Researcher: A phenylalanine juts from a helix of the target, a STAS/SEC14 domain-containing protein from Rhodospirillales, with a nanobody modelled against it.

The target is: MGISWKIHKAENLVSFSVFGQSSLLETVDALRDLATAPDFRSGMRRLYVCDDDLTAAPGLDSTQGAFVDVLGFQIAKMFDHPATAALVYRRDNTVAADRFANTARVCDEIYARDGKGPMDRKVFEDIEDAVAWLNLPPGFRPL

The starting nanobody is: DVQLVESGGGLVQPGGSLRLSCAASESISSWPFVAWYRQGPGEQRELVAVIRGESTKRYADSVKGRFTISRDNAKNMVYLLMSNLRPEDTAVYYCNRDLLAPWGQGTQVTVSS

The predicted pose of the binder on its target:
């Protein structure tokens, strides 16, 4: 429920499964667990795979902003720059699109304060396209 | 490394006001955001307010219009001004900017007649 992760040490990659409804604190708890995992490296690339039924967590209304403010900071602190992220979700998934675009905007604002360029991110509808973009073998199973 | 110390809590009657303070152990002028959280008896901790940069403020629906977050970079302080307090606002309040870091002790707010 919400978010889970898997480390692929040999591929320098962390994959995330994003599904259903997750609160900000549930998401941060998952990131905290990841940050303390023995095989985690801050230089790892990210691959997010979003379920079609992803929904916004209730609570803070225009509060996607509050969620993305906090989440964007945690991501920018946790992962090295240049940051690479592949995101897999359907084009019409407006919840996923808003969440990731706004989180990326916050990360990029933080990078800019340090004189750094934006994250290297790309959106895909097909997981195999994301796998190819990450230079991983066809049929790689990220989750 | 960064220490945040909450203060200003206390016992207040319904409809009353309190100002919570969050003192930082370092300059906060470069901080991208800081937030207030609260945890009521037997409840999970919840986000209450966020200030991003100098002036972008966001609030939980339950406190919108009643609470105001602010920062004073010269004093290295972040504030939560709470007005029109209700019994359901009774909680330990925490400030934090790095959720991967340990929480502070918090400051208790009790709204009771």
């Amino acid at each position: 429920m919400g978010i889970s992760w898997k480390i692929h040490k040999a591929e320098n990659l962390v994959s995330f499964s994003v599904f259903g409804q997750s609160s900000l604190l549930e998401t941060v708890d998952a990131l905290r667990d990841l940050a303390t995992a023995p095989d985690f490296r801050s230089g790892m690339r990210r691959l997010y795979v979003c379920d079609d039924d992803l929904t916004a967590a209730p609570g803070l209304d225009s509060t996607q902003g509050a969620f993305v403010d906090v989440l964007g900071f945690q991501i920018a602190k946790m992962f090295d720059h240049p940051a690479t992220a592949a995101l897999v979700y359907r084009r019409d998934n407006t919840v996923a699109a808003d969440r990731f675009a706004n989180t990326a905007r916050v990360c990029d604002e933080i990078y800019a304060r340090d004189g750094k360029g934006p994250m290297d991110r790309k959106v895909f509808e097909d997981i195999e396209d994301a796998v190819a973009w990450l230079n991983l073998p066809p049929g790689f199973r990220p989750l | 490394d960064v220490q945040l110390v909450e203060s200003g809590g206390g016992l207040v009657q319904p409809g009353g006001s309190l100002r919570l303070s969050c003192a930082a152990s370092e300059s906060i002028s470069s901080w991208p955001f800081v937030a207030w959280y609260r945890q009521g008896p037997g409840e999970q901790r919840e986000l209450v307010a966020v200030i991003r940069g100098e002036s972008t403020k966001r609030y939980a629906d339950s406190v919108k219009g009643r609470f105001t977050i602010s920062r004073d970079n010269a004093k290295n302080m972040v504030y939560l001004l709470m007005s029109n307090l209700r019994p359901e606002d009774t909680a330990v309040y925490y400030c934090n900017r790095d959720l991967l870091a340990p929480w502070g002790q918090g400051t208790q707010v009790t709204v009771s007649s």

What holds them together?

Modeller: All structures and binding effects here are computer predictions, not laboratory measurements. Numbering is sequential along each chain, not by an antibody scheme. The nanobody's CDR1 covers that ring, target Phe73. CDR2 forms salt bridges with target Asp69 and Glu109, while CDR3 reaches target Val28, Arg32, Val70 and Lys77.

Researcher: Each round alters the nanobody's current lead, initially the starting design. What does leucine 100 to glycine do in CDR3?

Modeller: It is predicted to impair binding. The leucine rests against target Arg32, whose stem is largely hydrocarbon. Glycine removes that contact and loosens the backbone, which may explain why the variant has no reliable placement.

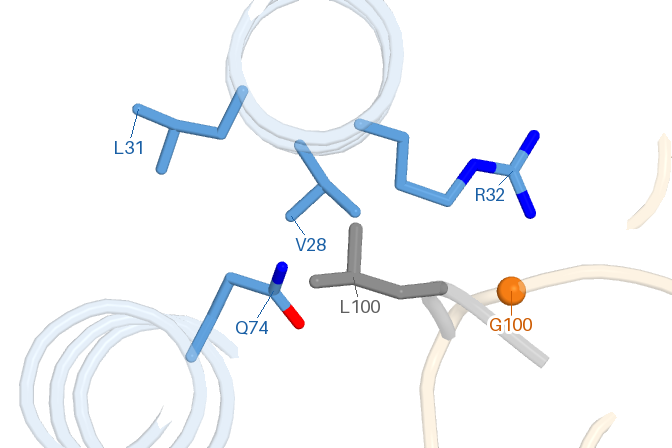
Leucine 100 to glycine near target Leu31 and Arg32, with the old side chain gray, the new orange and target residues blue. Dashes in these pictures mark polar contacts in a single prediction; the description keeps to bonds found in a majority of the models.

Researcher: And aspartate 98 to leucine, in the same loop?

Modeller: That ranks lower, with an uncertain pose. The aspartate forms a salt bridge with target Lys77, and leucine probably suits this polar spot poorly. The starting design stays.

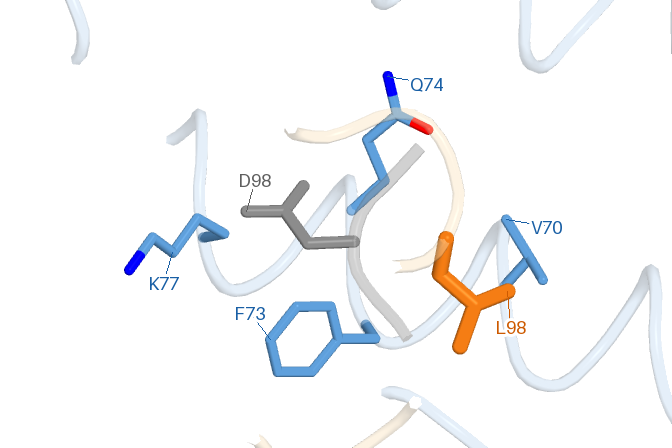
Aspartate 98 to leucine near target Gln74 and Lys77.

Researcher: What about tryptophan 31 to methionine, arginine 58 to tyrosine, tyrosine 59 to histidine and leucine 100 to glutamate together?

Modeller: Predicted binding is weaker, and no dependable pose emerges. Binder Trp31 in CDR1 has no consistent contact to lose, and Tyr59 in CDR2 only grazes target Thr63. Giving up binder Arg58's salt bridge with target Asp69, or the leucine's contact with target Arg32, could matter more, but the effects cannot be separated.

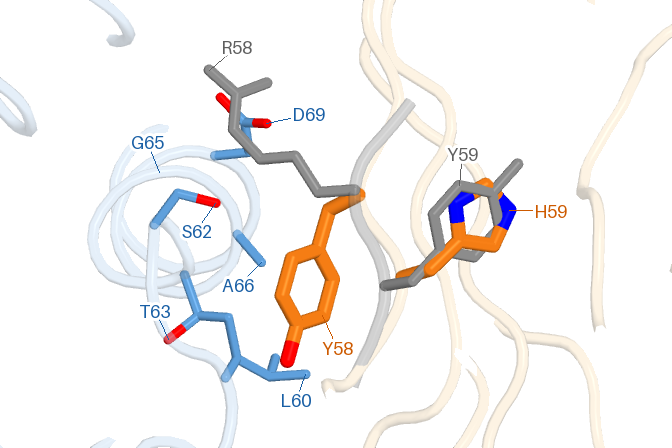
Arginine 58 to tyrosine and tyrosine 59 to histidine, overlaid on the earlier pose near target Thr63, Ala66 and Asp69.

Researcher: How does phenylalanine 33 to valine fare in CDR1?

Modeller: It is predicted to improve binding and becomes the current lead. Valine keeps the contact with target Phe73 and adds Val70. Meanwhile, binder Val50 gains target Asp69 and Val70, and binder Arg52 gains target Val106, suggesting that CDR2 seats more snugly in this design.

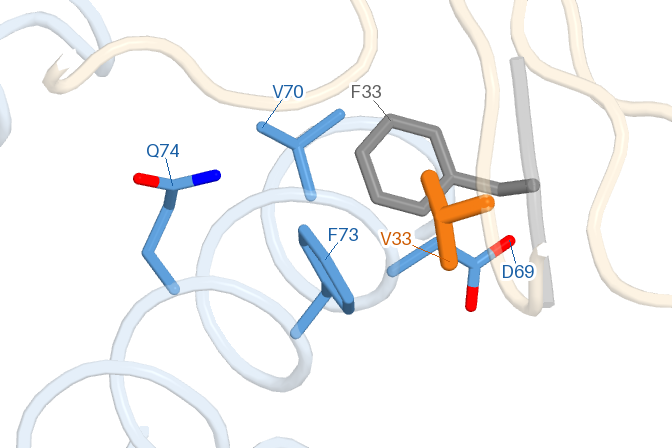
Phenylalanine 33 to valine near target Val70 and Phe73.

Researcher: Suppose glycine 53 to glutamine in CDR2 accompanies leucine 100 to tryptophan.

Modeller: The pair ranks lower and is dropped. Glutamine hydrogen-bonds to target Arg113, which glycine only brushes, and tryptophan extends the leucine's contacts with target Leu31 and Arg32 to Ala35 and Met78. However, binder Val33 and Val50 lose target Val70, and binder Arg52 loses target Val106. Added bulk at the edges may unseat the centre.

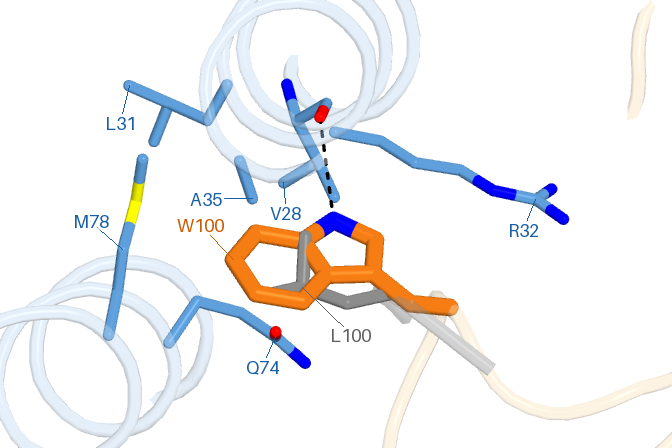
Leucine 100 to tryptophan near target Leu31, Arg32, Ala35 and Met78.

Researcher: And leucine 100 to arginine alone?

Modeller: This is expected to be a much weaker binder, with no trustworthy pose. A positive charge replaces the nonpolar group touching target Leu31 and Arg32, and plausibly repels the latter.

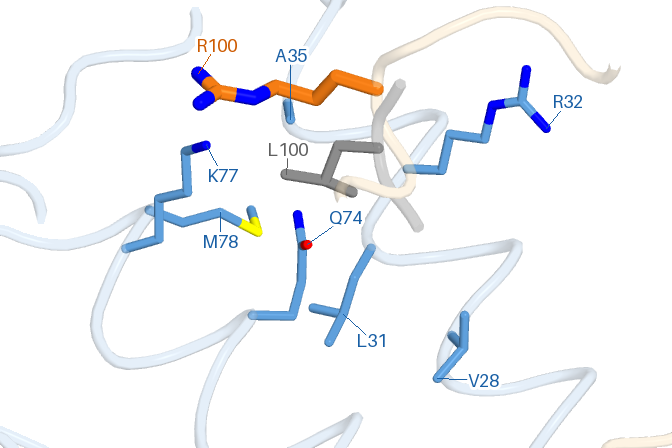
Leucine 100 to arginine near target Leu31, Arg32 and Lys77.

Researcher: What follows from proline 32 to valine in CDR1 with arginine 52 to isoleucine in CDR2?

Modeller: Predicted binding is stronger, making this the current lead. Valine touches target Phe73 and Ile110, as proline does. Isoleucine gives up salt bridges with target Asp69 and Glu109, but escapes the like charge of Arg105 and adds Phe73 to its contacts with Asp69 and Val106. That mostly greasy patch may prefer a nonpolar partner. The pose also shifts, bringing framework Tyr37 and Arg45 onto target Leu24 and pairing binder Glu54 with target Arg113, so neither change earns sole credit.

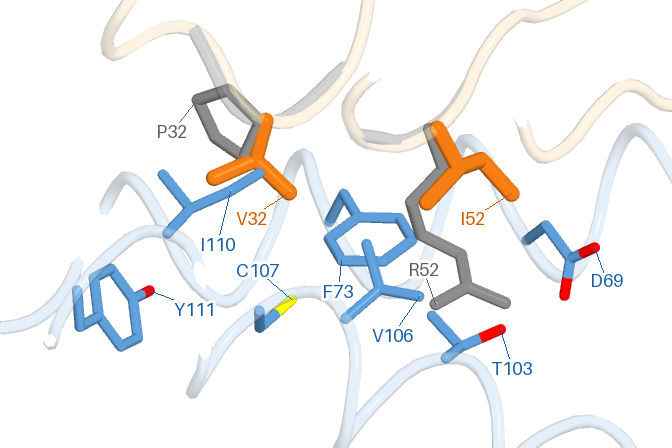
Arginine 52 to isoleucine and proline 32 to valine near target Phe73, Val106 and Ile110, with the old binder overlaid on the new pose.

Researcher: Take isoleucine 52 to phenylalanine, threonine 56 to aspartate, arginine 58 to lysine and aspartate 98 to threonine.

Modeller: Together they rank far lower. Phenylalanine trades target Phe73 for Glu109 and Ile110. The new aspartate in CDR2 lies near target Asp69, a likely repulsion, though lysine keeps the salt bridge there. The new threonine touches target Phe73 instead of hydrogen-bonding to Gln74. The pose moves, undoing the recent gains at target Leu24 and Arg113.

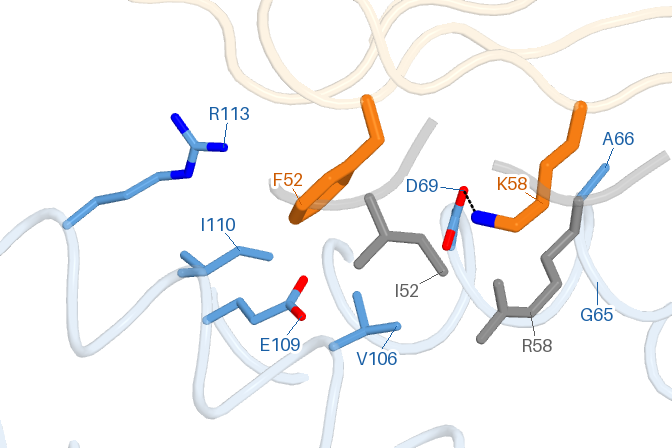
Arginine 58 to lysine and isoleucine 52 to phenylalanine near target Asp69, Val106 and Ile110.

Researcher: How about valine 33 to tyrosine with glycine 53 to leucine?

Modeller: They are predicted to improve binding, and both enter the current lead. Valine touches only target Phe73 in this pose, whereas tyrosine also covers Val70 and hydrogen-bonds to Gln74. Leucine lies across target Val106 and Ile110, which glycine scarcely reaches. Both plausibly help by burying nonpolar surface.

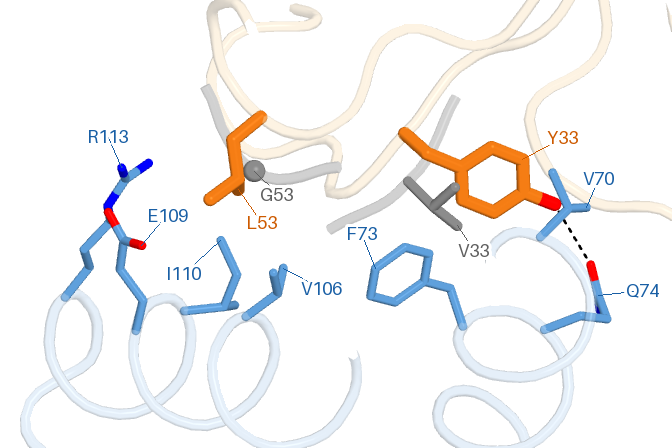
Valine 33 to tyrosine and glycine 53 to leucine near target Val70, Phe73, Gln74, Val106 and Ile110.

Researcher: And serine 29 to phenylalanine with tyrosine 33 to valine, both in CDR1?

Modeller: Predicted binding is far weaker. Neither residue at position 29 makes lasting contact, while valine keeps target Phe73 but loses Val70 and Gln74. That makes valine the likelier cause, despite its benefit in an earlier setting.

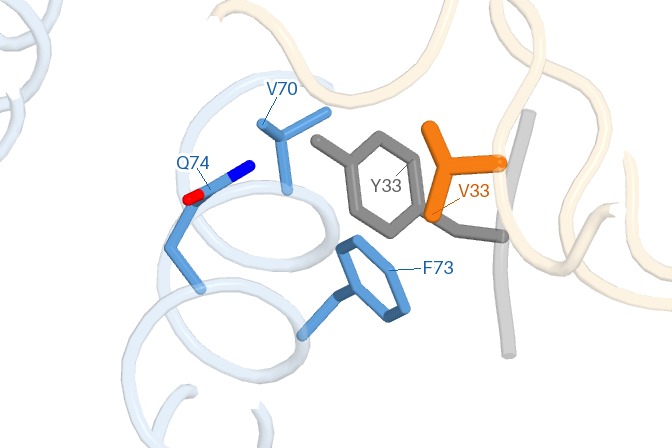
Tyrosine 33 to valine near target Val70, Phe73 and Gln74.

Researcher: What happens with leucine 53 to arginine and, in CDR3, leucine 99 to phenylalanine?

Modeller: The variant ranks much lower and cannot be placed reliably. Binder Leu53 covers target Val106 and Ile110, an awkward home for a charge. Binder Leu99 nestles among target Val28, Phe67, Val70 and Gln74, where a rigid ring may not fit.

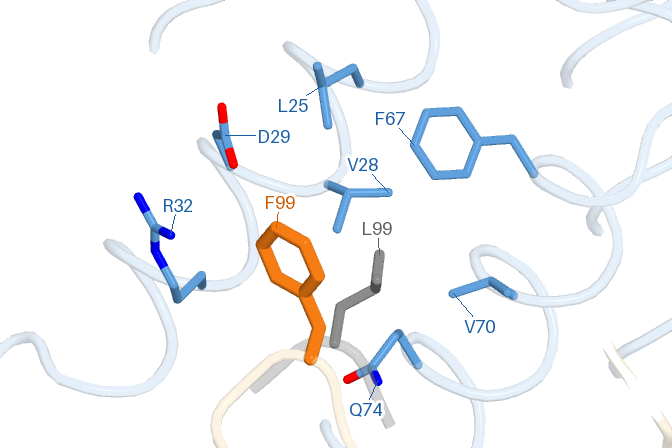
Leucine 99 to phenylalanine near target Val28, Phe67, Val70 and Gln74.

Researcher: What if leucine 99 to phenylalanine comes with leucine 100 to glycine?

Modeller: This is predicted to impair binding severely, leaving the pose uncertain. It alters the side chain in that pocket and removes the one against target Leu31 and Arg32, probably costing CDR3 its nonpolar anchor.

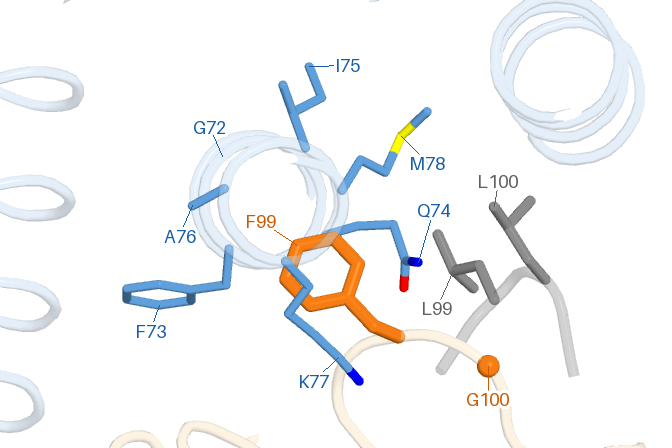
Leucine 99 to phenylalanine and leucine 100 to glycine, overlaid on the earlier pose near target Phe73, Gln74, Lys77 and Met78.

Researcher: And aspartate 98 to serine with leucine 99 to methionine?

Modeller: A far weaker binder is expected, again without a settled pose. The aspartate hydrogen-bonds to target Gln74 and pairs with Lys77, a salt bridge serine cannot make. Flexible methionine may also fill the pocket less well than branched leucine. The current lead stands.

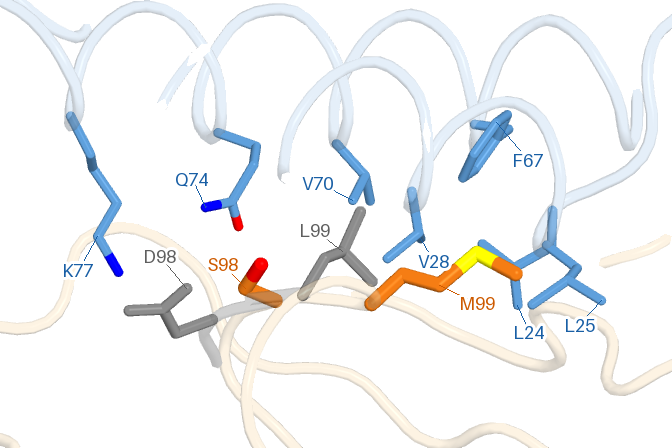
Leucine 99 to methionine and aspartate 98 to serine, overlaid on the earlier pose near target Val28, Phe67, Gln74 and Lys77.

Researcher: What does valine 32 to proline do alone?

Modeller: Predicted binding is essentially unchanged, so valine stays. Proline holds target Phe73 but loses Ile110, while binder Ser29 gains a backbone hydrogen bond with target Arg113. The similar ranking hints that isoleucine 52 drove the earlier joint gain.

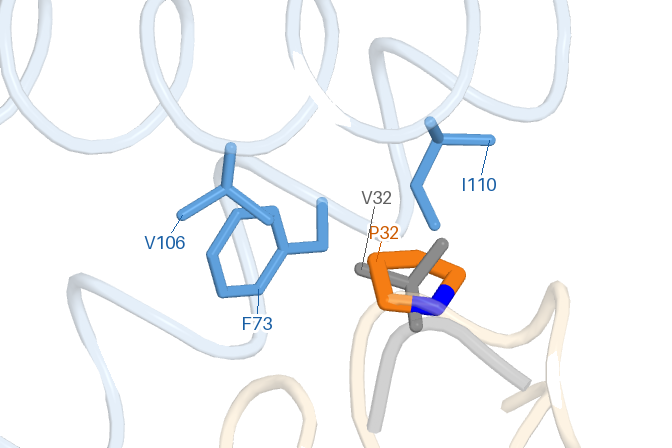
Valine 32 to proline near target Phe73 and Ile110.

Researcher: And serine 29 to phenylalanine alone?

Modeller: It ranks about level and is not kept. Unlike serine in the current lead, phenylalanine leans on target Arg113 and forms a backbone hydrogen bond with it, evidently to little effect. This supports blaming valine 33 for their earlier joint loss.

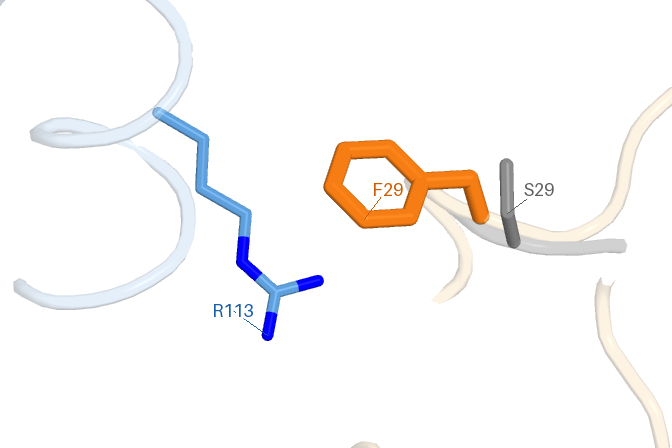
Serine 29 to phenylalanine beside target Arg113.

Researcher: How do tyrosine 33 to valine and arginine 58 to lysine fare together?

Modeller: Predicted binding is much weaker, and the placement is doubtful. Lysine retains the positive charge that pairs with target Asp69, so losing the tyrosine's reach to target Val70 and Gln74 is the more plausible explanation.

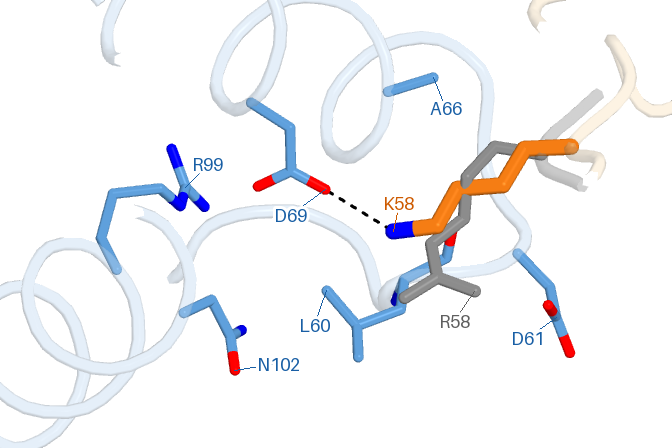
Arginine 58 to lysine near target Ala66, Asp69 and Arg99.

Researcher: What about serine 29 to phenylalanine, serine 30 to aspartate, valine 32 to proline and arginine 58 to lysine?

Modeller: The combination ranks higher and becomes the current lead. Phenylalanine again engages target Arg113, and aspartate grazes Ile110 and Arg113, where serine has no steady contact, perhaps adding charge attraction. Proline preserves contact with target Phe73 and Ile110, and lysine with Ala66 and Asp69. Yet binder Tyr33 loses its hydrogen bond to target Gln74, and binder Asp98 its salt bridge with target Lys77. The contacts do not clearly explain the gain.

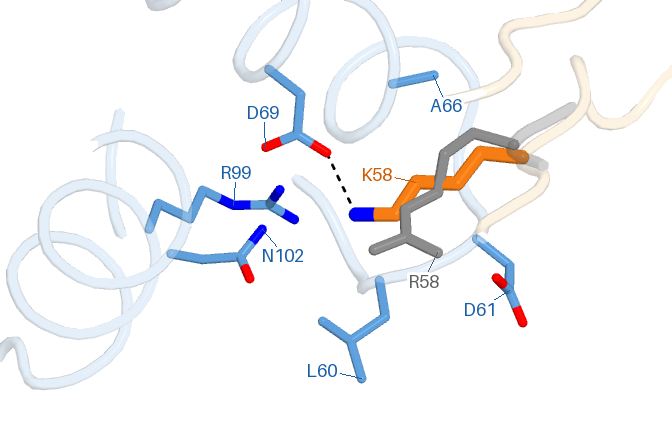
Arginine 58 to lysine near target Ala66, Asp69 and Arg99.

Researcher: Which design is best overall?

Modeller: That one, with a confidently modelled interface and far stronger predicted binding than the start. It carries Phe29, Asp30, Tyr33, Ile52, Leu53 and Lys58, with Pro32 restored.

Its sequence is: DVQLVESGGGLVQPGGSLRLSCAASESIFDWPYVAWYRQGPGEQRELVAVIILESTKKYADSVKGRFTISRDNAKNMVYLLMSNLRPEDTAVYYCNRDLLAPWGQGTQVTVSS

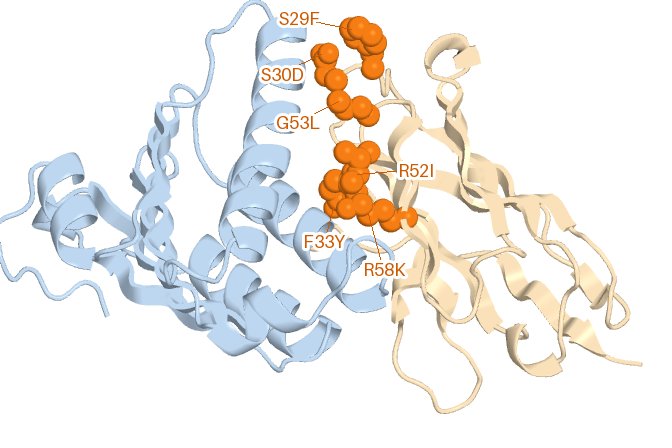
The final complex, with the target pale blue, the binder pale orange and side chains that differ from the start as orange spheres.

Researcher: So what does this target want from a binder?

Modeller: The predictions favor nonpolar cover around target Phe73, Val70, Val106 and Ile110, supplied by binder Tyr33, Ile52 and Leu53, with proline or valine at 32. In CDR3 they favor Leu99 in the pocket by target Val28 and Phe67, Leu100 against target Leu31 and Arg32, and Asp98 near target Gln74 and Lys77. At the rim, the preferred designs put a positive residue at 58 opposite target Asp69 and binder Glu54 opposite target Arg113.

They disfavor glycine or arginine at 100, leucine at 98, and valine at 33 once Ile52 and Leu53 are present. On evidence from combined changes only, it also seems best to avoid tryptophan or glutamate at 100, replacements for Leu99, arginine at 53 and an acid facing target Asp69.